Side-chain edits in a minibinder against a Paracoccaceae UPF0102 protein

The target was the UPF0102 protein SAMN05421580_107168 from Paracoccaceae.

Target sequence: MGNDRRSTRGRMAHHAGLAAEAQVAQHYERAGFSILATRWRGQYGGEIDLIISRDGVVVFVEVKHSATHASAAEHLLPKQLNRIALSAEEFVAARPELAATDMRLDLALVDQRGVIEIVENAHIFG

Starting binder sequence: QSDENLSPEEKKQAIRRKKFRFNMFAKELVSAHPEHKEAYKEVDEERKKASEELFKLADEGKVTLKEIEETFDEFKEKLEEIAAQ

Every structure and every effect on binding described here was predicted by computation, not measured.

The first variant combined Arg16→Val and Asn23→Arg in the binder's first helix. Relative to the parent (the best design so far, here the starting one), the pair was predicted to disfavor complex formation. Arg16 had hydrogen-bonded to the backbone of target Ala99 and Thr101 and rested against Ala100, while Asn23 had lain against target His123 and Ile124. The variant could not be placed reliably, so its contacts were unknown. Valine has no side-chain donor for those hydrogen bonds, but either edit could have been responsible.

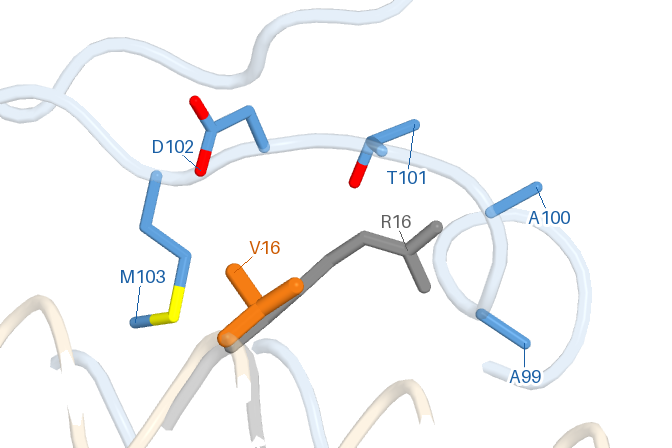
Arg16→Val overlaid on the parent's pose, with the old side chain in gray, the new one in orange and target Ala99 through Met103 in blue. These views use one predicted model apiece and draw its polar contacts as dashes; only those that persist from model to model count as bonds in the text.

With Arg16→Val and Val30→Trp made together, recognition of the target was expected to deteriorate. Val30, near the end of the first helix, had touched target Phe125. No dependable binding mode emerged. Tryptophan may have been too bulky there, although losing the arginine was a possible cause shared with the previous variant.

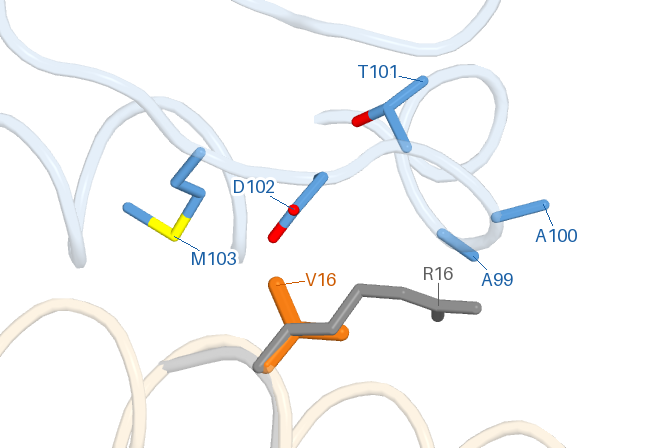
Arg16→Val in this variant, superimposed on the parent's pose beside target Ala99, Ala100 and Thr101.

In simulations of the complex, the Phe20→Ser variant was predicted to bind less favorably than the parent. Phe20 had projected from the first helix into a largely hydrophobic patch formed by target Phe60, Ala85, Ala88, Met103, Arg104, Leu105 and His123. The variant's position on the target was uncertain, but a small, polar serine would presumably leave most of that surface uncovered.

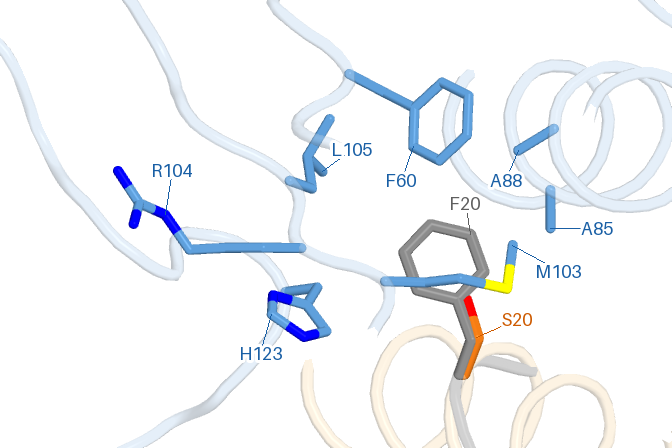
Phe20→Ser laid onto the parent's pose among target Phe60, Ala88, Met103 and Leu105.

Introduced together, Phe20→Asp and Glu28→Tyr were a predicted setback for binding. Glu28, farther along the first helix, had leaned on target Pro78, and the new complex was too uncertain to read contacts from. Burying a carboxylate where the phenyl ring had sat would be costly, so Asp20 was the natural suspect, though the tyrosine's effect was not separated out.

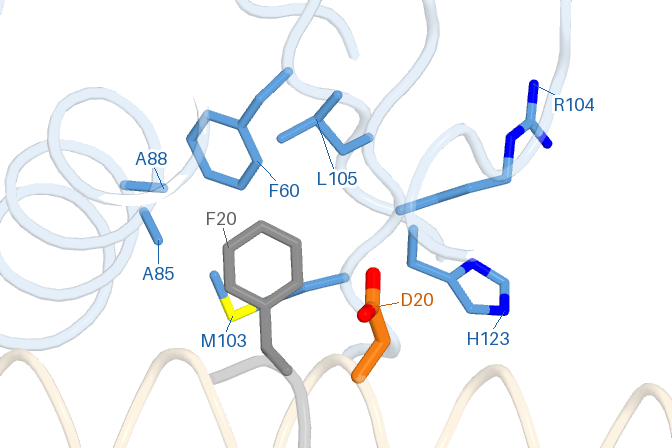
Phe20→Asp with target Phe60, Ala85, Ala88, Met103 and Leu105.

Tyr40→Phe, in the binder's second helix, was likely neutral for predicted binding. Both rings lay against target Phe125, which suggested that the hydroxyl added little. Binder Phe20 and Met24 lost touch with target His123 at no evident net cost. The parent was kept.

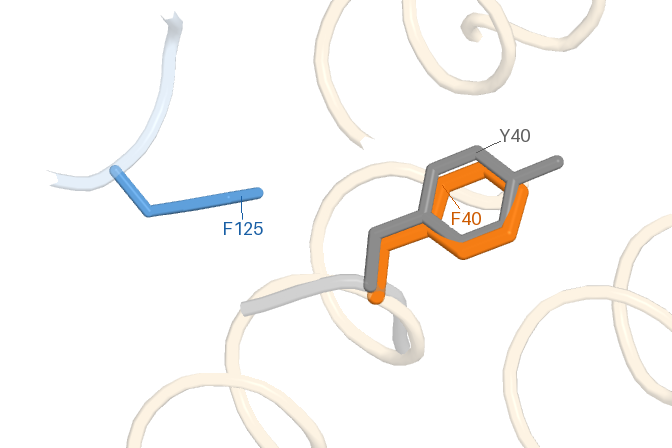
Tyr40→Phe beside target Phe125.

Relative to the parent, Met24→Trp seemed in the modelling to disfavor complex formation. Met24, one turn from Phe20, had fitted among target Leu81, Ile84, Ala85, Leu105 and His123. No trustworthy arrangement was found for the variant. Since tryptophan is also hydrophobic, the trouble was probably shape, as a large, rigid ring cannot bend into a groove the way methionine can.

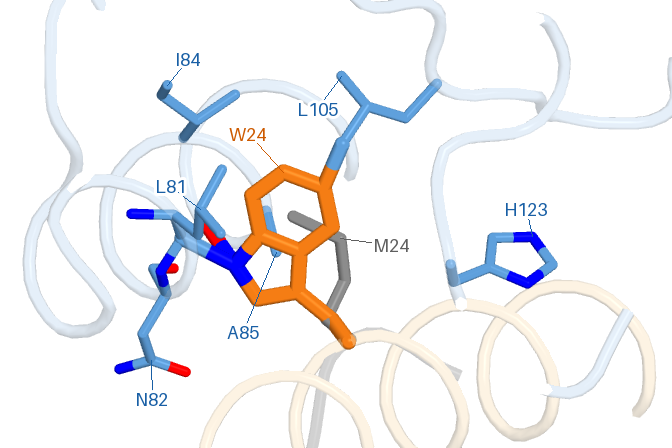
Met24→Trp near target Leu81, Ile84, Ala85 and Leu105.

With Glu28→Arg, recognition of the target was expected to continue essentially unaltered. Arginine met target Pro78 just as glutamate had. Tolerance of a reversed charge suggested that this contact depended little on electrostatics, and the edit was not carried forward.

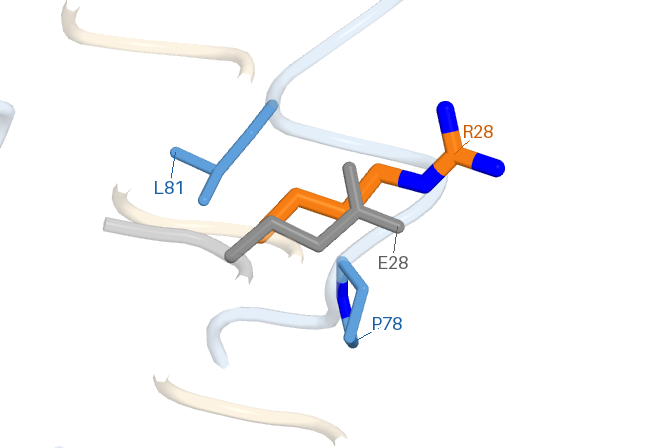
Glu28→Arg next to target Pro78 and Leu81.

The Arg16→Ile variant was computed to bind less favorably than the parent. It yielded no reliable structure of the complex, but it did isolate position 16. Isoleucine, like valine, is branched, nonpolar and shorter than arginine, so all the results here were consistent with a need to reach and hydrogen-bond to the target loop around Ala99.

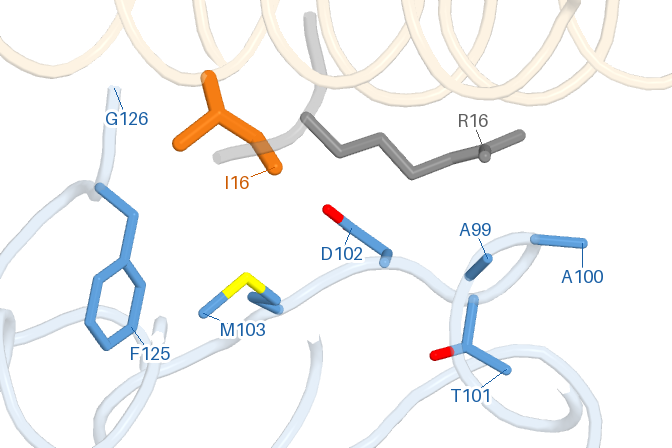
Arg16→Ile with target Ala99 through Met103, Phe125 and Gly126.

Introduced into the first helix, Lys27→Met was a computed improvement for binding. Lysine had contacted target Leu81, His123 and Phe125, whereas methionine nestled among target Leu76, Leu81, Leu105, Asn121 and Ile124. A flexible chain without a charge probably suited those leucine-rich surroundings better. Elsewhere, binder Arg21 gained a hydrogen bond to target Asn82 and a contact with Ala85, while binder Arg17 left target Glu89, and binder Phe20 and Asn23 left target His123. This variant became the parent.

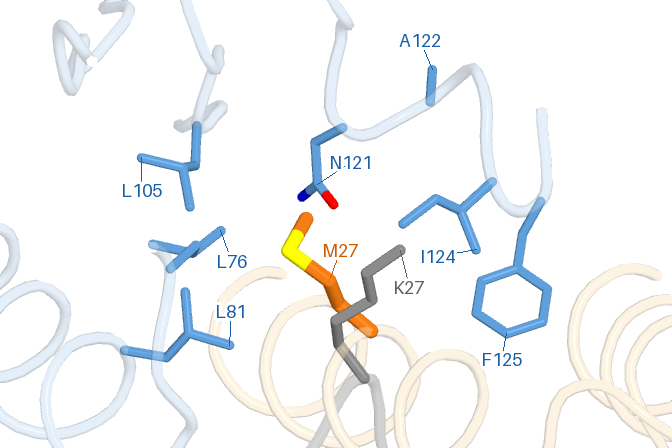
Lys27→Met among target Leu76, Leu81, Leu105, Asn121 and Ile124.

Arg17→Phe was predicted to be strongly beneficial for binding relative to the new parent. Arg17, one turn before Phe20, had by now been touching only target Ala93. The ring instead lay against target Glu89, Val92 and Met103, and binder Asn23 gained a backbone hydrogen bond with target Asn121. Because Phe20 also contacted target Met103, the neighboring rings plausibly formed one continuous hydrophobic surface across the target's helix and strand. The edit was carried forward along with Met27.

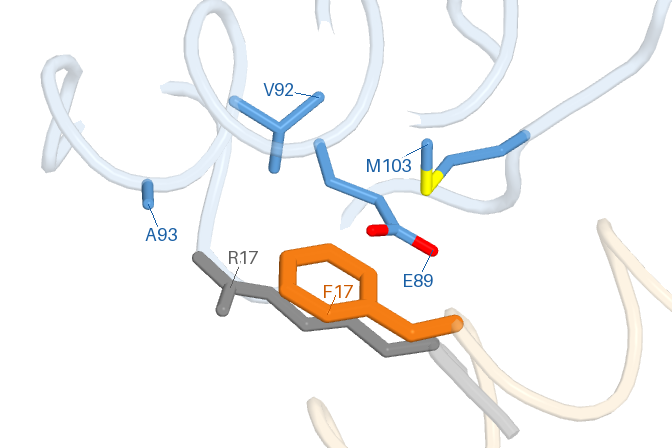
Arg17→Phe with target Glu89, Val92, Ala93 and Met103.

Against that parent, Phe20→Met was predicted to disfavor complex formation heavily. Methionine still reached target Phe60, Ala88 and Met103 but gave up Ala85, Arg104 and Leu105. The backbone hydrogen bond between binder Asn23 and target Asn121 also disappeared, and new contacts from binder Ala26 and Val30 to target Phe125 and Ile124, respectively, did not compensate. Hydrophobicity alone was apparently insufficient here without the breadth of the ring.

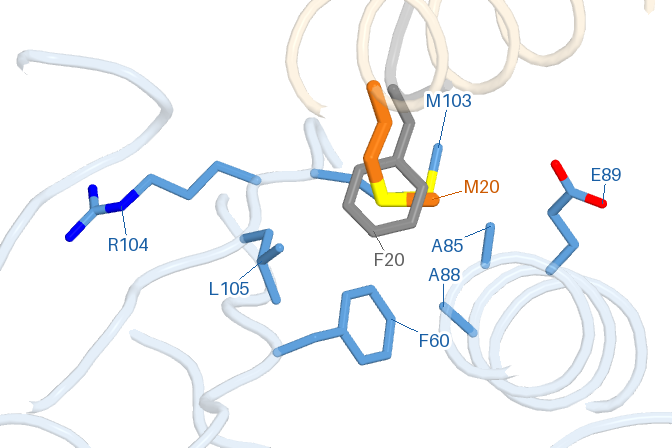
Phe20→Met amid target Phe60, Ala85, Ala88, Met103, Arg104 and Leu105.

With Arg21→Lys, recognition of the target was expected to worsen. From the middle of the binding face of the first helix, arginine had hydrogen-bonded to target Asn82, lain against Ala85 and formed a salt bridge with Glu89. Lysine only grazed Ala85. Binder Phe20 also lost target Ala85, and Asn23 lost its bond to target Asn121. Since the charge was conserved, the difference probably lay in the reach and multiple hydrogen-bond donors of the guanidinium group.

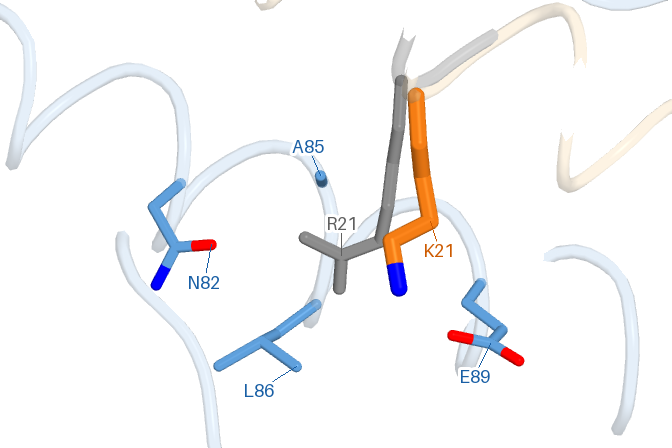
Arg21→Lys facing target Asn82, Ala85, Leu86 and Glu89.

In simulations, the variant carrying Asn23→Tyr and Met24→Asn was predicted to bind far less favorably than the parent. Asn23 had supplied the backbone hydrogen bond with target Asn121, and Met24 had covered target Leu81, Ile84, Ala85 and Leu105. The variant had no well-defined placement. A short, polar amide would be a poor match for that nonpolar groove, and tyrosine may have crowded its own site, but the two effects could not be told apart.

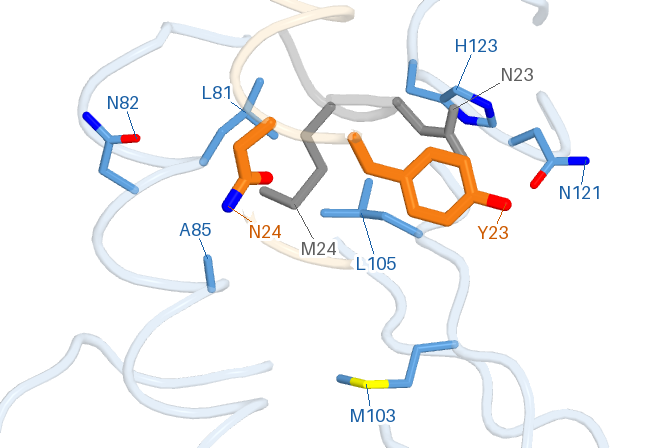
Asn23→Tyr and Met24→Asn with target Leu81, Ala85, Leu105, Asn121 and His123.

Made together, Ser31→Leu and Tyr40→Lys were a predicted improvement for binding. At the end of the first helix, Ser31 had brushed target Ala73, and leucine made similarly faint contact with target Leu107. On the second helix, lysine rested on target Phe125 as tyrosine had. Binder Gln13 gained a hydrogen bond to the backbone of target Ala99 and Val30 reached target Ile124, while Phe20 lost target Ala85 and Met24 lost target Ile84. These mixed changes did not clearly explain the gain, and neither edit could be credited alone. Both passed into the parent.

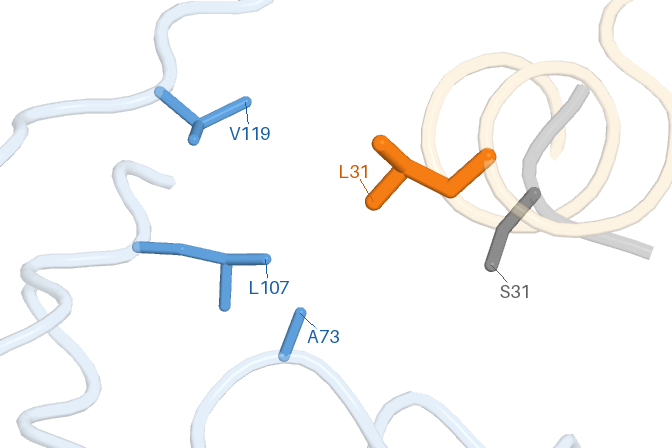
Ser31→Leu near target Ala73, Leu107 and Val119.

Phe17→Arg, which restored the starting residue, was computed to be highly detrimental to binding. Arginine kept the contact with target Val92 but not those with Glu89 and Met103, and it formed no salt bridge to the glutamate. Binder Asn23 lost its bond to target Asn121, although Phe20 and Met24 regained target Ala85 and Ile84, respectively. The reversal supported the idea that this site rewarded nonpolar packing more than a complementary charge.

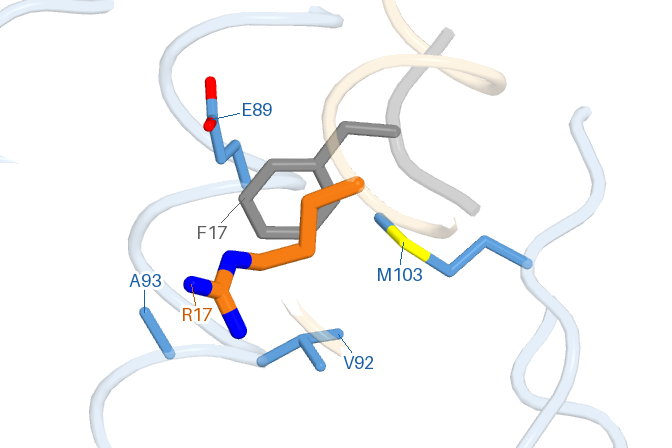
Phe17→Arg beside target Glu89, Val92, Ala93 and Met103.

Relative to the parent, Met27→Val appeared in the models to disfavor complex formation sharply. Methionine had by now spanned target Leu76, Leu105, Leu107, Val119, Asn121 and Ile124, of which valine reached only Asn121. Contacts with the target loop also shifted: binder Arg16 gained hydrogen bonds to the backbone of target Leu98 and Thr101, while Gln13 lost its bond to target Ala99. Taken with the earlier lysine, this suggested that position 27 needed both length and nonpolar character.

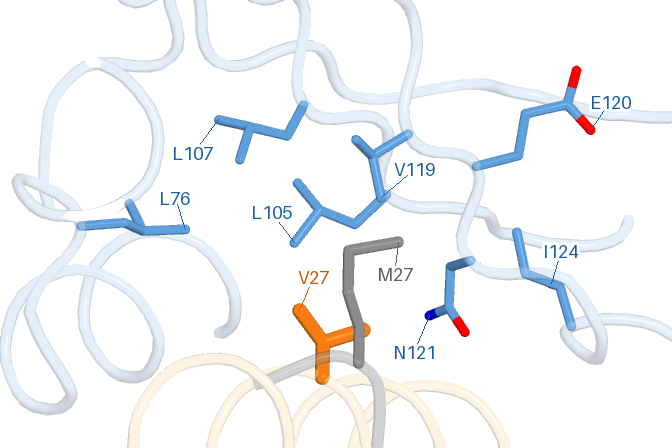
Met27→Val with target Leu76, Leu105, Leu107, Val119, Asn121 and Ile124.

With Arg21→Leu, recognition of the target was predicted to decline. Leucine only skimmed target Ala85 and could make neither the hydrogen bond to Asn82 nor the salt bridge to Glu89. Binder Gln13 lost its bond to target Ala99 and Phe17 lost target Val92, though Met24 regained target Ile84. As with lysine, the likeliest reason was the loss of arginine's polar links along the target helix, and the parent was kept.

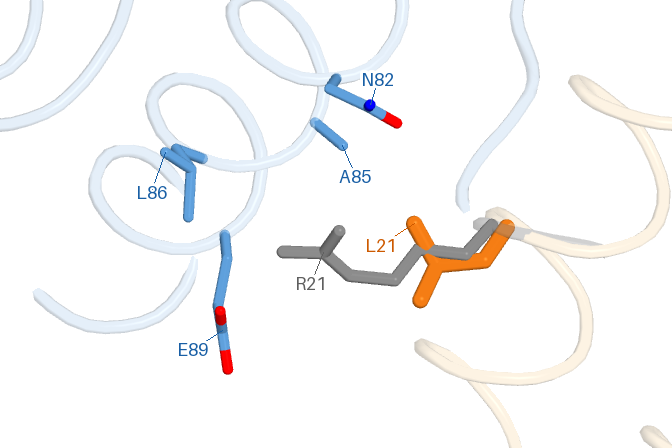
Arg21→Leu opposite target Asn82, Ala85, Leu86 and Glu89.

The best design overall carried Arg17→Phe, Lys27→Met, Ser31→Leu and Tyr40→Lys. It was predicted to bind far better than the starting design, and its interface was modelled with confidence.

Final binder sequence: QSDENLSPEEKKQAIRFKKFRFNMFAMELVLAHPEHKEAKKEVDEERKKASEELFKLADEGKVTLKEIEETFDEFKEKLEEIAAQ

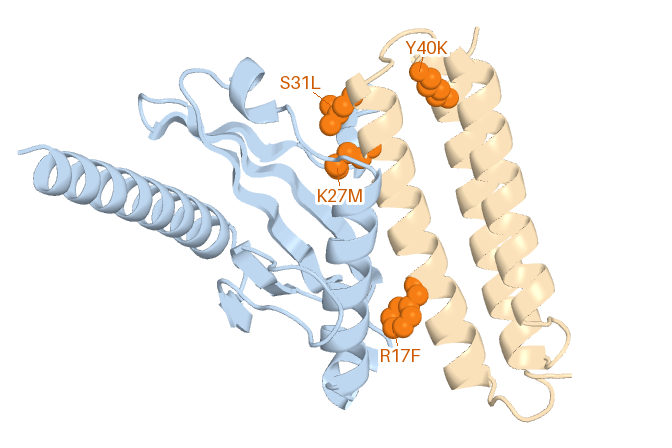
The whole final complex, with the target in pale blue, the binder in pale orange and the side chains that differ from the start as orange spheres.

The predictions favored a binder whose first helix laid a hydrophobic stripe, at positions 17, 20, 24 and 27, across the target's helix and strands. Phenylalanine was preferred at 17, against target Val92 and Met103, and at 20, against target Phe60, Ala88 and Leu105. Long, flexible methionine suited 24, near target Leu81 and Ala85, and 27, between target Leu76, Leu107 and Ile124. Beside that stripe, they favored arginine at 16 for the backbone of the target's Ala99 loop, and at 21 for target Asn82 and Glu89.

The edges of the binder's interface looked more permissive. Position 28 accepted either charge, and tyrosine, phenylalanine and lysine at 40 all contacted target Phe125, with Lys40 and Leu31 favored as a pair but untested separately. On these predictions, the things to avoid were a positive charge at 17 or 27, loss of the ring at 20, a bulky ring at 24, a short side chain at 27, and shorter substitutes for the arginines at 16 and 21, including lysine at 21.